User: The target is thymidylate kinase, the enzyme that phosphorylates dTMP on the way to DNA synthesis.

Target sequence: MESLGKLIFFCGKMGAGKTTQSKLIAANQRAVRISEDEWLAAHYPNQIQSFEDYIKFSTLIKPFIKSHVQSLLTVGVDVVMDFPANTVRQRSWFSSLCSEVQCAHELYYLDVPDEVCLVQIGKRRVEQPERAHFDTEEVFHHVTQCFEEPTDDEGLNIVRV

Starting minibinder: MIEKLIIAIILAAFMLFRSDDEDDRSDFIKAVDELLEEAREEGGFKNKKSYQNYLRMFRRLLN

Predicted starting complex, target first:
């Protein structure tokens, strides 16, 4: 019996470096990386013109991504998912995906102190001025209020980084 | 200011992600789009691609 691939996904505060970490881990572990943002952009070029469109197309594409990921895991390929996982509800989708195929998983919790996140956001704001309205301390604090720290009650294998 | 609109949009979006009630979800989606339209008018986005890029940057905050 072939060993299954492992599903790797991420949570952490704004500016913690989730996208950077997802790329690094995928390269180091020779995993297939899948990003929600990249898949939506590729499948629906110029079609997401509202938040309603985003919700609609995100909902439509999710079963295909799930099926594709489960196929990879079943043939022994590790999968890194750069997908929303900062809430309990978001993480439960990954839990269900893994339990259906009985694969191992790791949730990387990028437990970066707020001060470090803010430094990284400030650097990104300078490097990417088109993000200036989004990359602010006030936005960080409000987004952080919505962050739900992963807990043992969720039954996830948490790797604290 | 546009920053305050972005914050309101973020908060409404996270209420959507936490809700199982379809009526509440519909209300949050409408609220986000109303706020995004206000942000578009305040930001002076002149074309469809500028607005789509703005939406994409907003979506990335929700990751």

Where does the binder sit?

Reply: Its three helices cover a site that includes the target's aromatic Phe51 and Phe134, acidic Asp37 and basic Arg89. All structures and outcomes here are computed predictions, with no experiment to confirm them. Each round mutates the template, meaning the best binder so far, and is compared with it.

User: Isoleucine in place of Phe14, glycine in place of Arg25 and tryptophan in place of Arg56: good idea or bad idea for binding?

Reply: Bad idea; predicted binding drops sharply, so the starting design stays the template. Trp56 rests against the target's Leu40 and Ala41 but gives up arginine's salt bridge to Asp37. Ile14 keeps the target's Cys146 and loses Thr87, while Gly25 removes a positive charge near target Arg89. The lost bridge and packing may outweigh that relief.

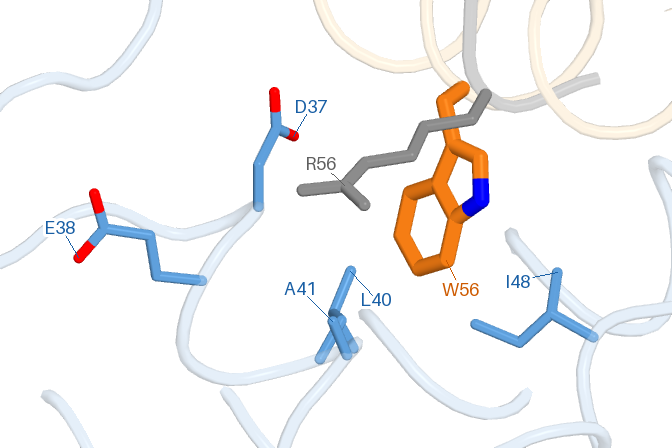
Tryptophan in place of Arg56 near target Asp37, Leu40 and Ala41, with the old side chain gray, the new one orange and target residues blue. Dashes in these pictures mark polar contacts in a single prediction; the description keeps to bonds found in a majority of the models.

User: Tighter or looser binding after leucine in place of Gly43 and glycine in place of Met57?

Reply: Tighter, by prediction, and both mutations enter the template. Leu43 reaches the target's His133, where glycine has no lasting contact. Gly57 gives up most of methionine's packing against target Glu130, Arg131 and Phe134, while binder Leu61 gains target Val143. The added nonpolar contacts may explain the gain, though neither mutation is tested alone.

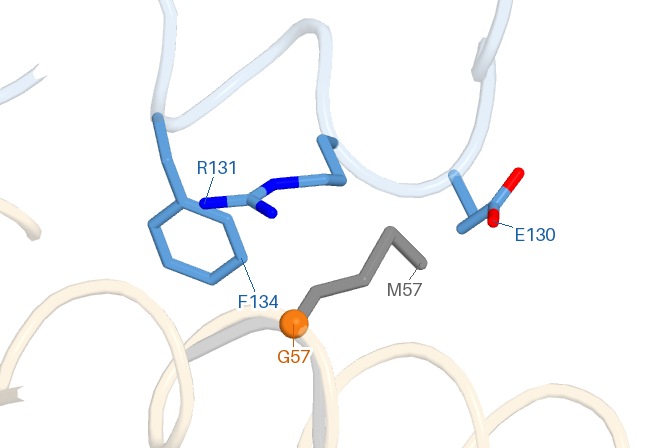
Glycine in place of Met57, beside target Glu130, Arg131 and Phe134.

User: How do phenylalanine in place of Leu11, isoleucine in place of Phe14 and lysine in place of Leu36 look for binding?

Reply: Poor; predicted binding deteriorates badly, and the template stands. The variant cannot be placed reliably, so its contacts are unknown. In the template, Phe14 lies against target Thr87 and Cys146, Leu11 grazes target His142 and Cys146, and Leu36 grazes target Phe51. Losing the ring at 14 or putting a charge near Phe51 could be responsible.

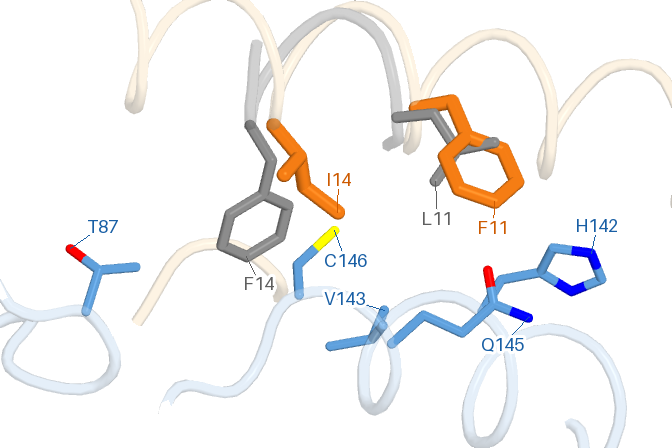
Isoleucine in place of Phe14 and phenylalanine in place of Leu11, near target Thr87, His142 and Cys146.

User: Should the variant with isoleucine in place of Phe17 and threonine in place of Arg18 be considered a downgrade from the template?

Reply: Yes, a predicted downgrade, and it is dropped. Phe17 touches the target's Phe51, whereas Ile17 meets Thr87 and Cys146 instead. Arg18 forms a salt bridge with target Glu148 and a hydrogen bond to the Cys146 backbone. The short, neutral threonine makes neither, only brushing target Arg89.

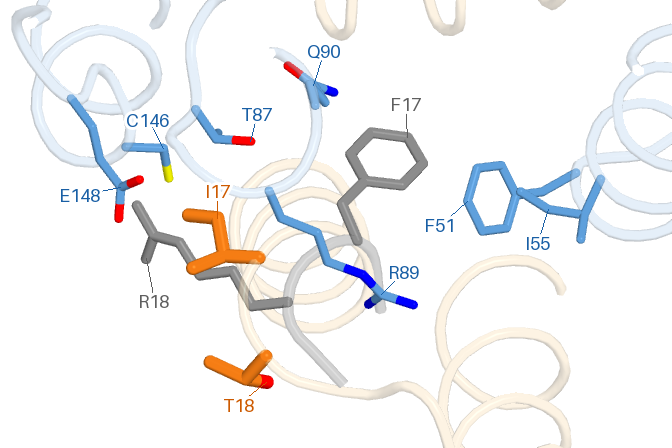
Isoleucine in place of Phe17 and threonine in place of Arg18, with target Phe51, Thr87, Arg89, Cys146 and Glu148.

User: Are leucine in place of Phe58, glycine in place of Arg60 and arginine in place of Asn63 likely to strengthen binding?

Reply: Yes, the prediction says so, and all three join the template. Arg63 turns asparagine's hydrogen bond with target Asp82 into a salt bridge and adds hydrogen bonds to target Thr19 and Asn86. Gly60 loses a bridge to target Asp37 but also removes a positive charge beside target Arg131. Leu58 keeps the target's Phe134 and lets go of Phe51. Better charge matching is a plausible reason.

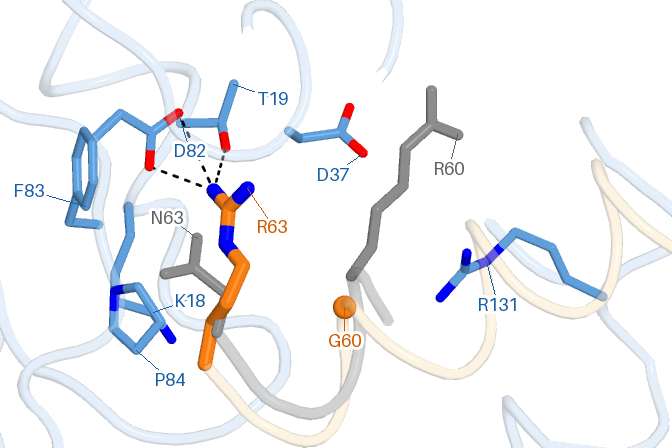
Arginine in place of Asn63 and glycine in place of Arg60, with target Thr19, Asp37, Asp82 and Arg131.

User: Do serine in place of Asp33 and lysine in place of Leu58 leave affinity intact?

Reply: No, predicted affinity drops steeply, and neither is kept. No dependable pose emerges. In the template, Asp33 hydrogen-bonds to the backbone of target Phe51 and Glu52, which serine may be too short to do. Lysine would also put a charge where Leu58 meets the target's Phe134 ring.

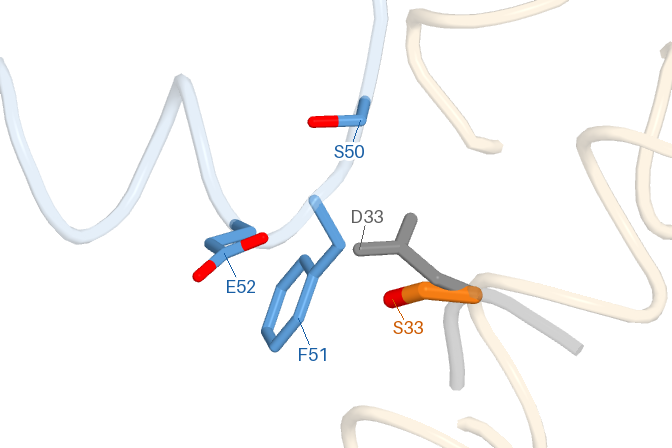
Serine in place of Asp33, laid onto the template's pose beside target Ser50, Phe51 and Glu52.

User: Leucine in place of Ile7, lysine in place of Arg18 and threonine in place of Val32: good idea or bad idea?

Reply: Bad idea; modelled binding falls a long way, so the template is unchanged. Ile7 nestles against target Glu138, Val139 and His142, yet leucine holds none of them, suggesting that shape matters here. Lys18 keeps the bridge to target Glu148 but loses the hydrogen bond to Cys146. Thr32 still touches target Phe51, though with a more polar side chain.

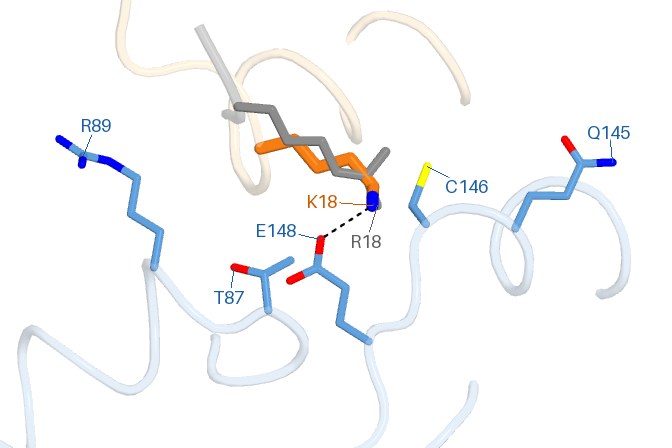
Lysine in place of Arg18, near target Cys146 and Glu148.

User: Tighter or looser after valine in place of Arg18, asparagine in place of Asp33 and aspartate in place of Leu55?

Reply: Much looser, as computed, and the set is discarded. The pose is too uncertain to read. Valine cannot reproduce Arg18's bridge to target Glu148, neutral Asn33 may accept the target's backbone hydrogen bonds less well, and Asp55 brings a charge where leucine leans on target Gln49.

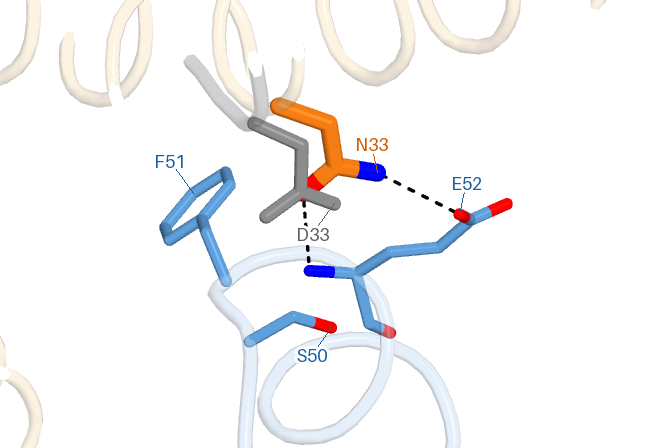
Asparagine in place of Asp33, with target Ser50, Phe51 and Glu52.

User: How do isoleucine in place of Ala13, phenylalanine in place of Ile29 and serine in place of Leu43 look?

Reply: Poor; expected binding deteriorates greatly, and the template stays. The variant has no trustworthy placement. Ala13 and Ile29 both touch the target's Phe51 in the template, so larger residues may crowd it, while serine offers target His133 less surface than leucine does.

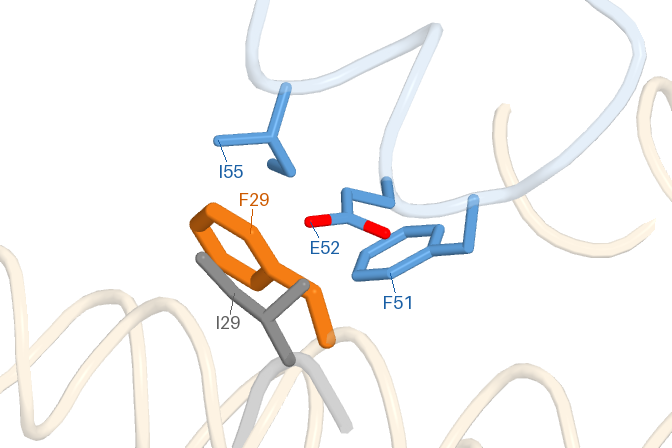
Phenylalanine in place of Ile29, near target Phe51, Glu52 and Ile55.

User: Is a variant with tryptophan in place of both Asp20 and Arg59, plus tyrosine in place of Arg63, a downgrade?

Reply: Yes, a large predicted downgrade, and it is not carried forward. Salt bridges vanish between Asp20 and target Arg89, Arg59 and target Asp37, and Arg63 and target Asp82. The rings all find contacts, with Trp59 lying against target Ile48, Ser50, Phe51 and Tyr54, but packing apparently cannot replace the paired charges.

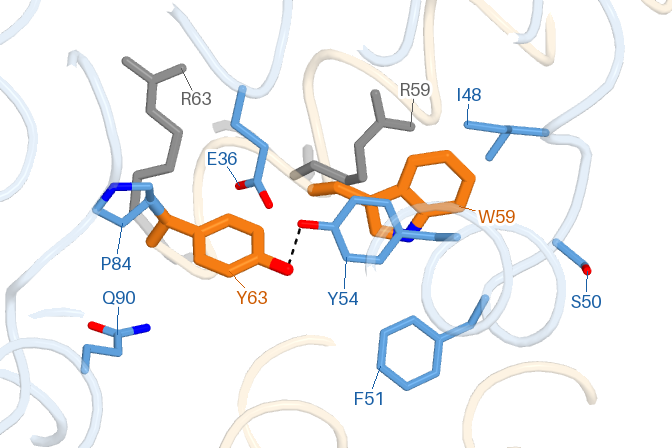
Tyrosine in place of Arg63 and tryptophan in place of Arg59, with target Ile48, Phe51, Tyr54 and Pro84.

User: Are tryptophan in place of Arg18, histidine in place of Lys48 and threonine in place of Gln52 likely to strengthen binding?

Reply: No, they are predicted to weaken it greatly, and the template holds. The binder shifts, with Trp18 against the target's Lys62, Pro84 and Gln90 rather than Cys146 and Glu148. His48 gains a hydrogen bond to target Gln49, while Thr52 loses one to the target's Asn46 backbone. Accommodating the bulky tryptophan may drive the shift.

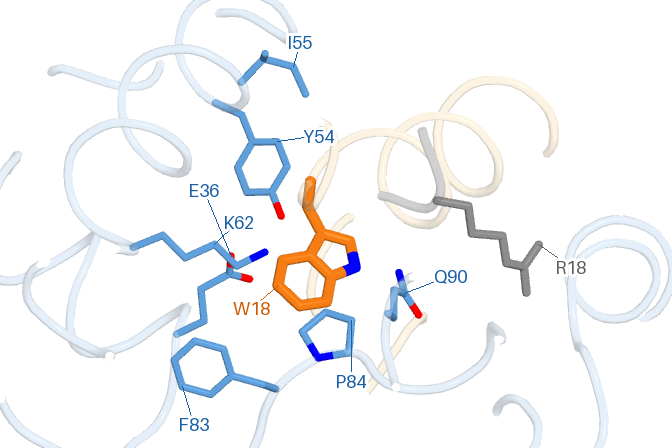
Tryptophan in place of Arg18, with the old binder laid onto the new pose near target Lys62, Pro84 and Gln90.

User: Do asparagine in place of Ile7, phenylalanine in place of Val32 and tyrosine in place of Asp33 leave affinity intact?

Reply: No, computed affinity plunges, and none is retained. Without a credible pose, only the old contacts offer clues. Asparagine makes a packing position polar, two new rings could crowd the target's Phe51, and Asp33's hydrogen bonds to the target backbone are probably lost.

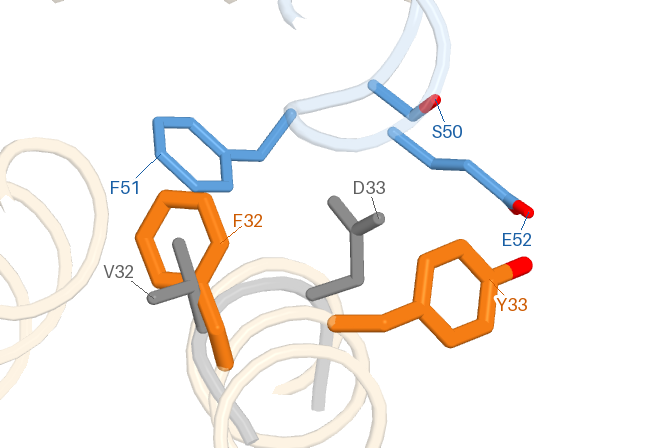
Tyrosine in place of Asp33 and phenylalanine in place of Val32, laid onto the template's pose by target Ser50, Phe51 and Glu52.

User: Alanine in place of Leu16, lysine in place of Arg18 and phenylalanine in place of the binder's Tyr54: good idea or bad idea?

Reply: Bad idea; predicted binding drops heavily, leaving the template as it is. Ala16 loses leucine's packing against target Phe51 and Ile55, and Lys18 here only skims target Arg89, with no bridge to Glu148. Phe54 meets target Phe134 as tyrosine does, so the other two mutations are likelier causes.

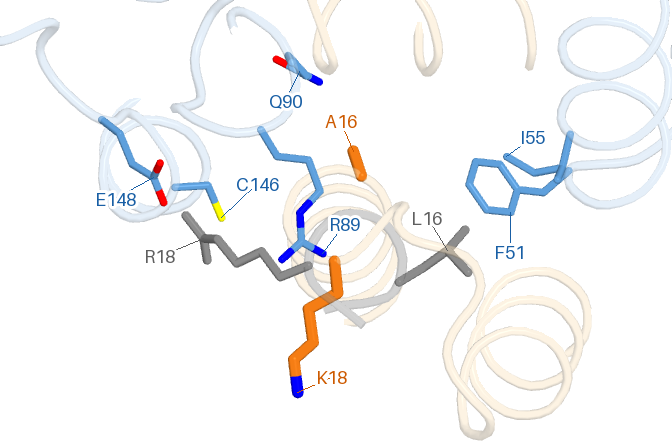
Lysine in place of Arg18 and alanine in place of Leu16, with target Phe51, Ile55, Arg89 and Glu148.

User: Tighter or looser after methionine in place of both Phe17 and Leu43, with glutamate in place of Arg56?

Reply: Far looser in the prediction, so these are set aside. Met17 trades the target's Phe51 for Cys146, while Met43 keeps target His133. Glu56 loses the bridge to target Asp37 and finds no stable partner, as might be expected when an acid faces another acid.

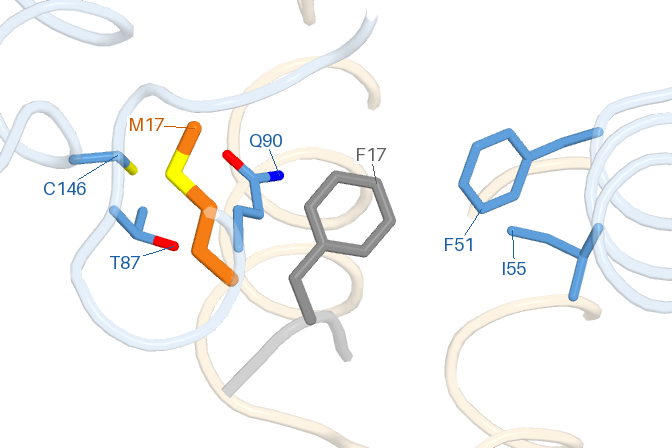
Methionine in place of Phe17, near target Phe51, Thr87 and Cys146.

User: How do arginine in place of Leu43 and threonine in place of Arg63 look for binding?

Reply: Poor; modelled binding deteriorates severely, and the template remains. Arg43 still lies against target His133 and even adds a hydrogen bond. Thr63 keeps only the target's Pro84, losing Thr19, Asp82 and Asn86. That loss is the more evident explanation, though a cost at 43 cannot be excluded.

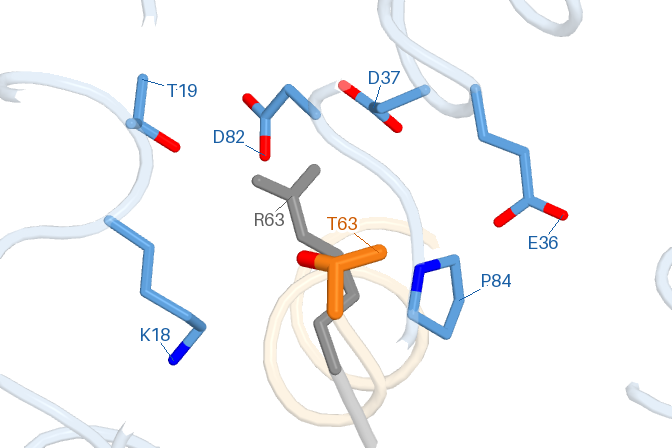
Threonine in place of Arg63, near target Thr19, Asp82 and Pro84.

User: Should glutamate in place of Arg18, arginine in place of Gln52 and phenylalanine in place of the binder's Tyr54 be considered a downgrade?

Reply: No, a predicted upgrade, and this becomes the template. Glu18 gives up arginine's bonds to target Cys146 and Glu148 for a salt bridge with Arg89 and hydrogen bonds to Thr87 and Arg89, despite staying near the like-charged Glu148. Arg52 still hydrogen-bonds to target Asn46 and touches Gln49, and Phe54 keeps target Phe134. The new charge pair may explain the gain, but the three mutations share the credit.

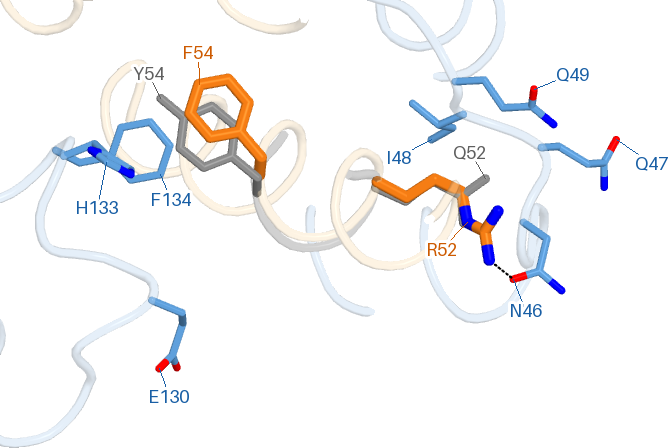
Arginine in place of Gln52 and phenylalanine in place of Tyr54, with target Asn46, Gln49 and Phe134.

User: Which design is best overall?

Reply: That latest template, which is predicted to bind far better than the start. It carries Glu18, Leu43, Arg52, Phe54, Gly57, Leu58, Gly60 and Arg63, and its interface is modelled with confidence.

Final sequence: MIEKLIIAIILAAFMLFESDDEDDRSDFIKAVDELLEEAREELGFKNKKSYRNFLRGLRGLLR

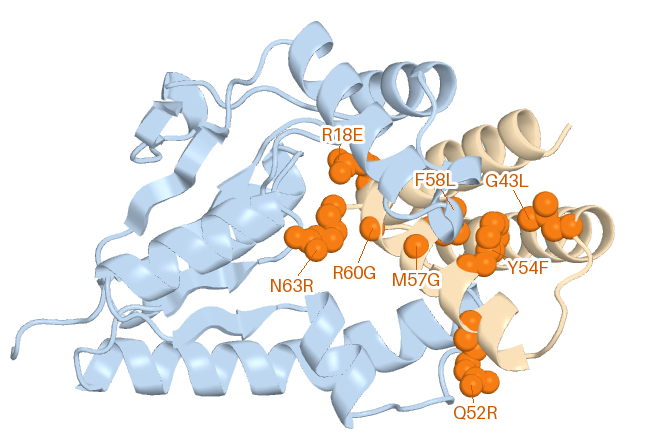
The final complex, with the target pale blue, the binder pale orange and side chains that differ from the start as orange spheres.

User: So what does this target want from a binder?

Reply: The predictions favor closely fitted nonpolar surfaces. Binder Ala13, Leu16, Phe17, Ile29, Val32 and Leu36 surround target Phe51, while binder Ile6, Phe54, Leu58 and Leu61 cover target Phe134. Leu43 adds packing at target His133, Ile7 at target Val139 and His142, and Phe14 at target Thr87 and Cys146.

They also favor matched polar partners: Arg56 and Arg59 for target Asp37, Arg63 for target Asp82, acids at 18 and 20 for target Arg89, and Asp33 for the target's backbone at Phe51 and Glu52.

Because the mutations come in groups, advice on single positions is inference. Still, the predictions argue against crowding or thinning the cluster around target Phe51, putting charges into the nonpolar patches, replacing binder Asp33, and trading the arginines at 56, 59 and 63 for aromatic, short or acidic side chains.